User: The target is a DUF4352 domain-containing protein from Barrientosiimonas: MTVTASPPNAGADAADTPPAPDAATTSYDGQALPLGTEATVEDEFSITALKFEPSVTVTYEDQEFLGLKAGQQWARIQAKICALSVPVEASWVGWEASTADGIAFQTPDSSFTDPFPRPLFPDGLNTVPPGQCRQGWVYLGIDKGAAADKLTYTAIGATPITWQVS

The starting minibinder is: RKKLKEELFGMTFKEILKKIKKVFKDNGVEISDDDIEIKPGFDKNKPILLFRFDGGSFSLSPDRDVDEFAKKLLKYYRYKRR

The two are predicted to dock like this:
Amino acid sequence: MTVTASPPNAGADAADTPPAPDAATTSYDGQALPLGTEATVEDEFSITALKFEPSVTVTYEDQEFLGLKAGQQWARIQAKICALSVPVEASWVGWEASTADGIAFQTPDSSFTDPFPRPLFPDGLNTVPPGQCRQGWVYLGIDKGAAADKLTYTAIGATPITWQVS
Amino acid sequence: RKKLKEELFGMTFKEILKKIKKVFKDNGVEISDDDIEIKPGFDKNKPILLFRFDGGSFSLSPDRDVDEFAKKLLKYYRYKRR
């Protein structure tokens, strides 16, 4: 995805191409991006991990039903997706947080309008039209005491995009 | 030989809905096809189905039992009405 979205010839086939105003739209090399860095996938959409909060209170009588496992606490990722050339599906499912030693935490199989604090990413099954963006929180359980190091988003058929938490 | 188009789970959306509605009906709750929205999706490289139901969004991976998934939807339905 991002790796494929920035081929070596990203629209600049010649050295005589006028200076592009974009921030040197470089090929994604698989290294973690700074939080807040927008990643563009094949000119189709962009995805950004904006913030990470390692401990969030979610008030609900049955935490396991919401997808929180024993020994976990809720964390959340603030995500933004923008559709560029085609409509794009916003989804909570493609996100992951991981520790420096490689322990990964995936999102649960459910995302509820209640009781998770809003705004949600996404609110419902959301197709984002070209030219529009959606922003909100993705919730996931992480082990208590875990220090998330990286956040990863994986779109269909593409290389995962990773952001450094800190 | 066609078949490769076997849906993500070897079942059509209508067959999945039928199983969900049966679980609800067996528990005294009637719902219609219009109460549930289904779309194909992916969790990383794994195909899944995405559901919208009664203010919740849910994912169903191919290795999960549809009847157990329906029970989760039913539990959510009942919670919302408490």

Where do they meet?

Reply: The binder's third strand pairs with the target's backbone at Asp109 and Ser111. Its sheet covers target Trp92, Val93 and Leu125, while its third helix meets target Phe65 and Phe112. All structures and outcomes here come from computation, not experiment.

User: Assess whether Asp43→Tyr with Ser57→Ala damages binding.

Reply: It does; predicted binding suffers. Tyr43 settles against target Val93 and Gly94, but Ala57 loses serine's packing on target Trp92 and Ser111, and the backbone hydrogen bond to the latter. Looser strand pairing may outweigh the new contact. The starting design stays.

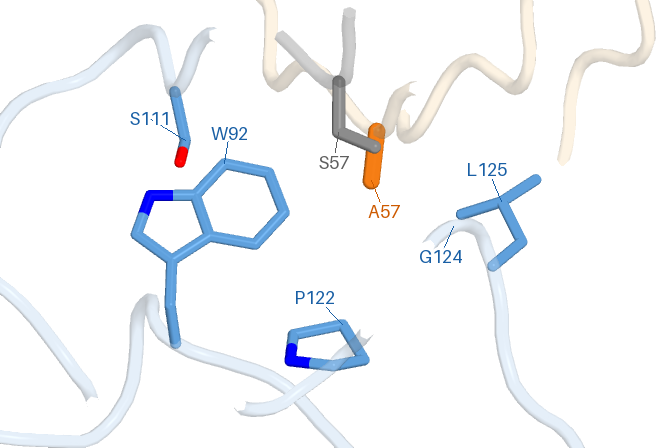
Ser57→Ala near target Trp92 and Ser111, with the old side chain gray, the new one orange and target residues blue. Only one of the repeated predictions is pictured each time, with dashes for its possible hydrogen bonds; the text goes by what most predictions agree on, which may be fewer bonds.

User: Would Asp43→Tyr, Gly56→Ala and Tyr76→Gln be a gain or a loss?

Reply: A large predicted gain. Where aspartate only grazes target Val93, Tyr43 packs against it and hydrogen-bonds to target Gln106. Ala56 adds a methyl group against target Phe112, which Gln76 still touches while giving up target Phe65. Better nonpolar coverage may explain it, though no swap can be credited alone. All three carry forward.

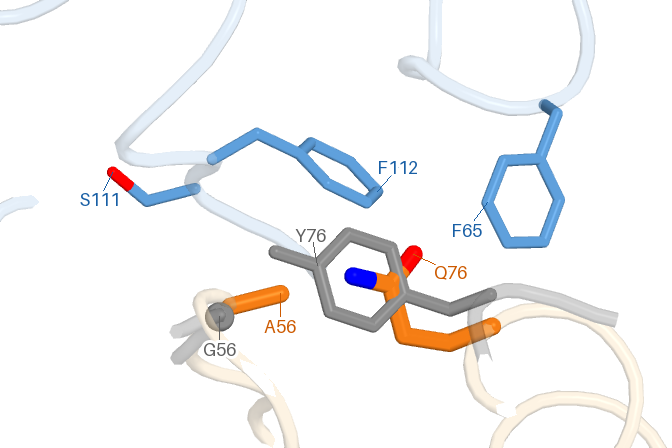
Tyr76→Gln and Gly56→Ala near target Phe65 and Phe112.

User: Predict the consequence of Asn45→Gln and Leu50→Ile for target engagement.

Reply: Much weaker engagement is predicted, so both are dropped. Leu50 touches target Trp92, Gly124 and Leu125, but isoleucine keeps only Leu125, perhaps because it branches nearer the backbone. Position 45's hydrogen bond shifts from the target's Gly157 backbone to that of Ala158.

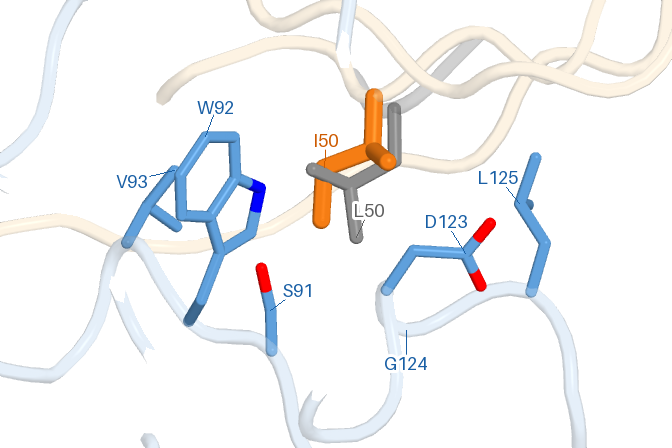
Leu50→Ile near target Trp92, Gly124 and Leu125.

User: Do Lys44→Asp and Ser57→Gly render the binder less effective?

Reply: Yes, far less effective in the prediction, and neither is kept. The mutant has no reliable placement, so the reasons are inferred. Aspartate could repel target Glu96, Lys44's salt-bridge partner, and glycine lacks the hydroxyl that Ser57 offers target Asp123.

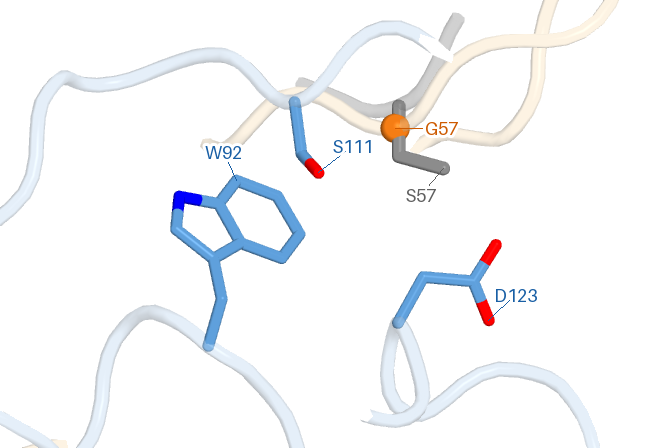
Ser57→Gly laid onto the earlier design's pose, near target Trp92, Ser111 and Asp123.

User: Would one expect the Glu37→Tyr, Phe51→Met mutant to bind less well than the best design so far?

Reply: Yes, much weaker binding is predicted, and the mutant is discarded. Its position on the target is uncertain. Both original residues merely brush target Leu125, so the contacts don't explain the loss.

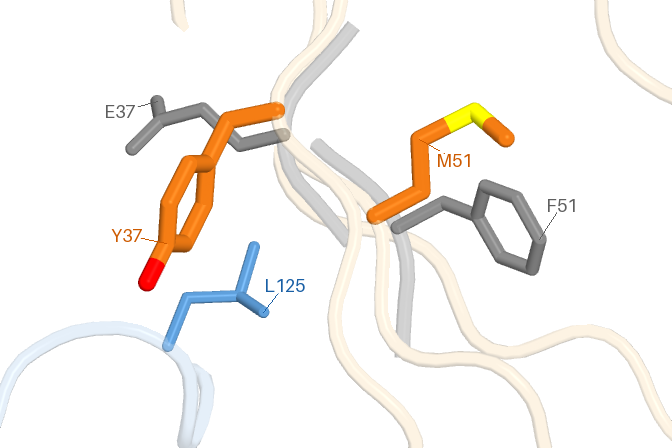
Glu37→Tyr and Phe51→Met near target Leu125.

User: Assess whether Phe51→Asp with Ser57→Asp harms binding.

Reply: It does; modelled binding suffers badly, and both are rejected. No dependable complex emerges. Asp57 would put negative charge beside target Asp123, serine's hydrogen-bond partner, while a charge replacing Phe51 might unsettle the binder's fold.

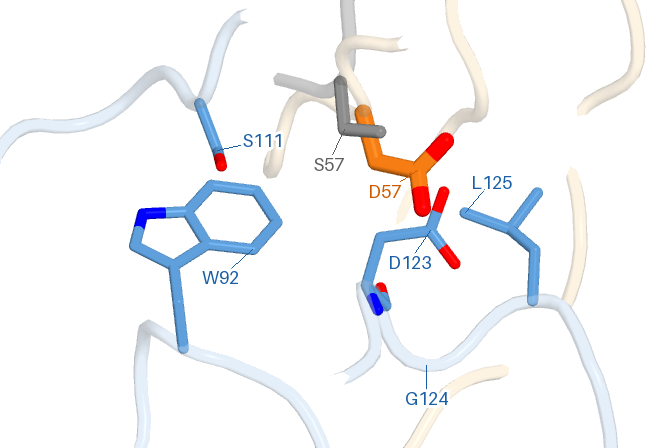
Ser57→Asp laid onto the earlier design's pose, near target Trp92 and Asp123.

User: Would Ile38→Tyr with Ser59→Met be a gain or a loss?

Reply: A predicted gain, and both carry forward. Met59 keeps the backbone hydrogen bond to target Asp109 and adds packing against that residue and Val93. Position 38 only skims target Leu125 either way, so methionine's longer, nonpolar reach is the likelier cause.

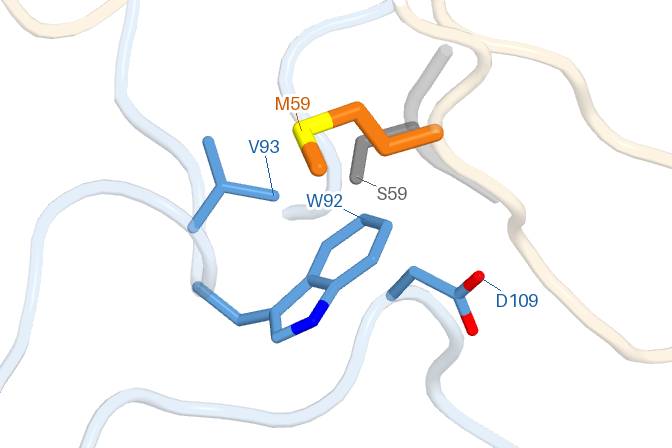
Ser59→Met near target Trp92, Val93 and Asp109.

User: Predict how Ile48→Trp, Phe58→Leu and Lys75→Trp affect engagement.

Reply: Much weaker engagement is expected, so none stays. Trp48 gains packing on target Val93, but Leu58 loses phenylalanine's hold on target Ser110 and Phe112, and Trp75 forfeits the salt bridge to target Asp62. Either loss could contribute.

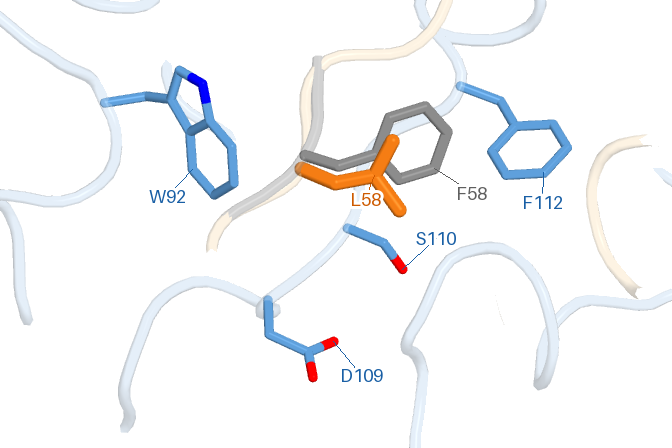
Phe58→Leu near target Ser110 and Phe112.

User: Do Lys39→Asp, Leu50→Ala and Arg64→Pro make the binder less effective?

Reply: Yes, predicted binding is far poorer, and all are dropped. The mutant cannot be placed with confidence. The swaps remove the positive partners of target Glu89 and Asp109 and shorten the side chain spanning target Trp92 and Leu125, all plausible costs.

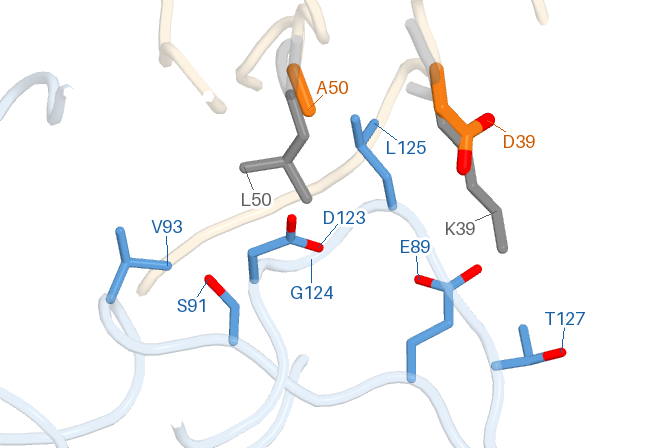
Leu50→Ala and Lys39→Asp near target Glu89 and Leu125.

User: Would weaker binding be predicted for Lys2→Arg with Tyr79→Ile?

Reply: No; better binding is predicted, and this becomes the best design so far. Position 79 trades target Tyr60 for Phe65, whose ring may suit a compact hydrophobic neighbor. Position 2 has no consistent contact either way. Elsewhere, binder Phe42 gains a backbone hydrogen bond to target Ile156, so the benefit may be partly indirect.

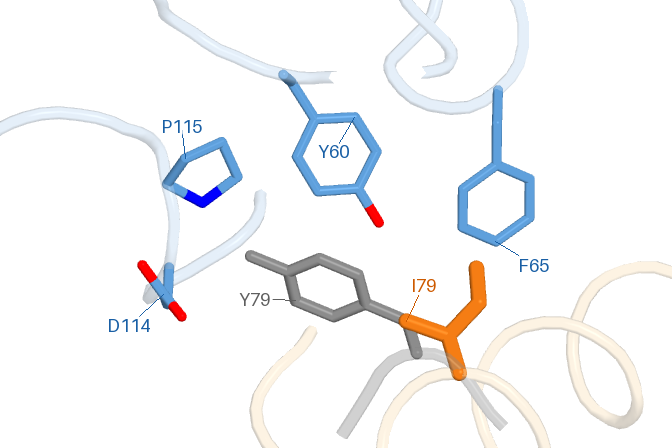
Tyr79→Ile near target Tyr60 and Phe65.

User: Assess whether Phe51→Ala with Phe58→Leu damages binding.

Reply: It does; computed binding falls sharply, and neither is kept. Leu58 retains target Phe112 but loses Ser110, and binder Leu50 parts from target Trp92. Position 51 hardly touches the target before or after, so its ring may instead support the binder's sheet.

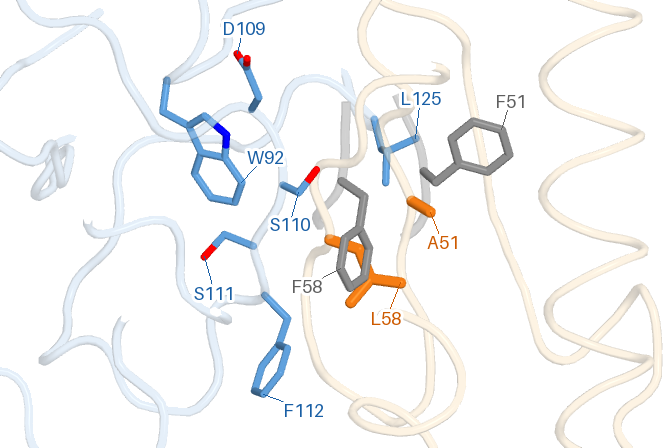
Phe58→Leu and Phe51→Ala near target Ser110, Phe112 and Leu125.

User: Would Tyr38→Phe with Tyr43→Asp be a gain or a loss?

Reply: A predicted loss, so both tyrosines stay. Tyr43 spreads across target Ala90, Ser91, Val93, Gly94 and Ala155, whereas aspartate reaches only Val93. Position 38 remains marginal, suggesting that the broad ring over these small residues matters more.

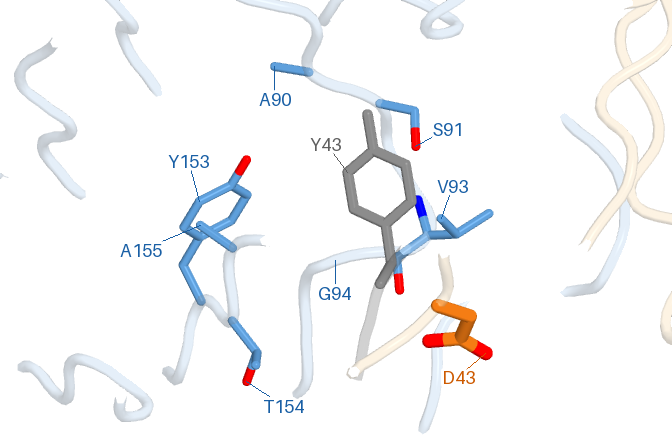
Tyr43→Asp near target Ala90, Val93 and Ala155.

User: Predict the consequence of Ser57→Ala and Phe69→Leu.

Reply: Weaker engagement is predicted, and both are set aside. Ala57 preserves the packing and strand pairing here but cannot hydrogen-bond to target Asp123. That points to the hydroxyl, although position 69, with no regular target contact, could act through the fold.

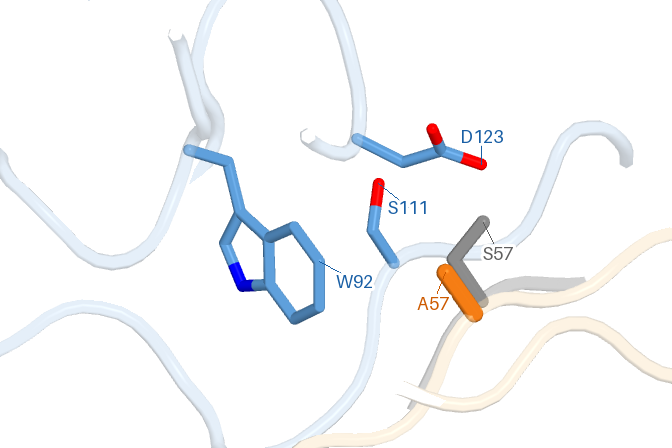
Ser57→Ala near target Trp92, Ser111 and Asp123.

User: Do Tyr38→Phe, Lys39→Arg and Ala56→Glu render the binder less effective?

Reply: Yes, less effective as modelled, so none carries forward. Arg39 keeps the salt bridge to target Glu89, and position 38 changes little. Glu56 still touches target Phe112 and adds hydrogen bonds to Thr113, but lies near the target's negative Asp114. Repulsion, plus binder Gly55's lost backbone pairing with target Thr113, may outweigh those bonds.

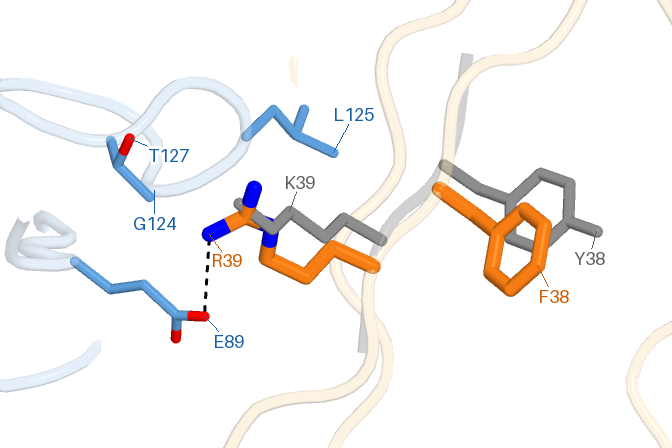
Lys39→Arg and Tyr38→Phe near target Glu89 and Leu125.

User: Would one expect Tyr38→Ile, Leu50→Tyr and Arg64→Gln to weaken binding?

Reply: Yes, much weaker binding is predicted, and the mutant is discarded. Gln64 loses the salt bridge to target Asp109, while position 38 stays peripheral. Tyr50 keeps leucine's contacts and adds target Ser91, but binder Tyr43 loses target Ala90 and Ser91, perhaps crowded by the new ring.

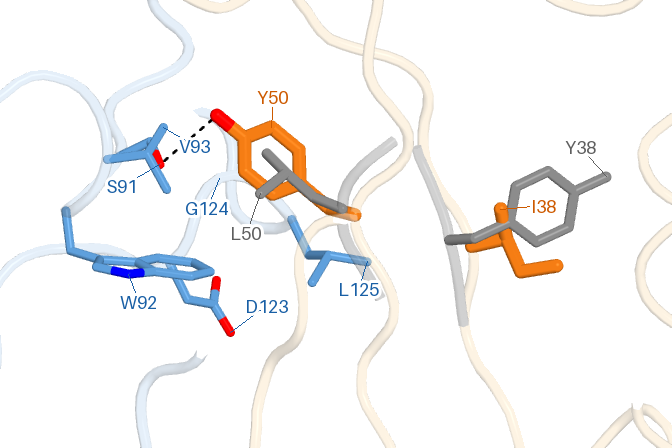
Leu50→Tyr and Tyr38→Ile near target Ser91, Trp92 and Leu125.

User: Assess whether Gly41→His with Met59→Tyr damages binding.

Reply: It does; predicted binding suffers, and neither stays. Tyr59 matches methionine's contacts, while His41 brushes target Glu89, Ser91 and Val93, where glycine has no steady contact. Binder Phe42 loses its backbone bond and Tyr43 some packing, so added bulk may displace the first strand.

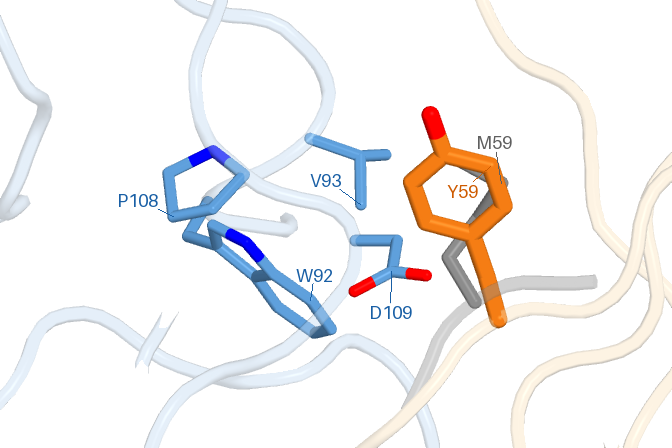
Met59→Tyr near target Val93 and Asp109.

User: Which design comes out best overall?

Reply: The one carrying Lys2→Arg, Ile38→Tyr, Asp43→Tyr, Gly56→Ala, Ser59→Met, Tyr76→Gln and Tyr79→Ile. It is predicted to bind far better than the start, with a confidently modelled interface: RRKLKEELFGMTFKEILKKIKKVFKDNGVEISDDDIEYKPGFYKNKPILLFRFDGASFMLSPDRDVDEFAKKLLKQYRIKRR

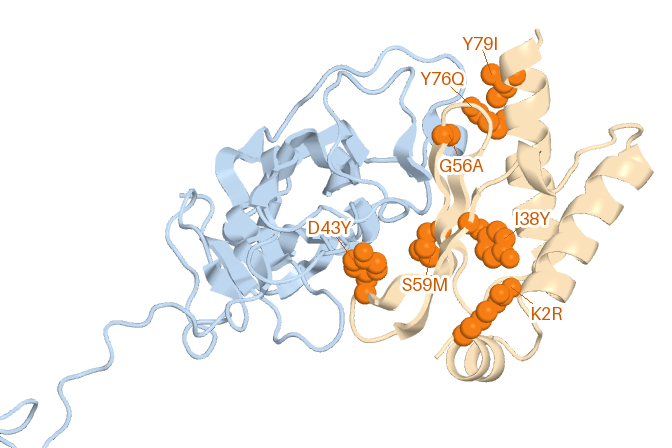
The final complex, with the target pale blue, the binder pale orange and side chains that differ from the start as orange spheres.

User: What does this target want from a binder?

Reply: Because the swaps come in groups, individual preferences are inferences. The predictions favor a strand paired with the target's backbone from Asp109 to Thr113. It carries small Ala56 and aromatic Phe58 against target Phe112, Ser57's hydroxyl toward target Asp123, and flexible Met59 against target Val93.

They also favor Leu50 between target Trp92 and Leu125, broad Tyr43 around target Val93, and hydrophobic Ile79 on target Phe65. Positive binder residues Lys39, Arg64 and Lys75 complement target Glu89, Asp109 and Asp62, respectively.

Designs fare worse in the predictions when they remove those charges, put acids at binder positions 44, 56 or 57 near the target's own, reshape Leu50, strip Ser57's hydroxyl, or replace Phe58 or Phe51, even though Phe51 scarcely meets the target.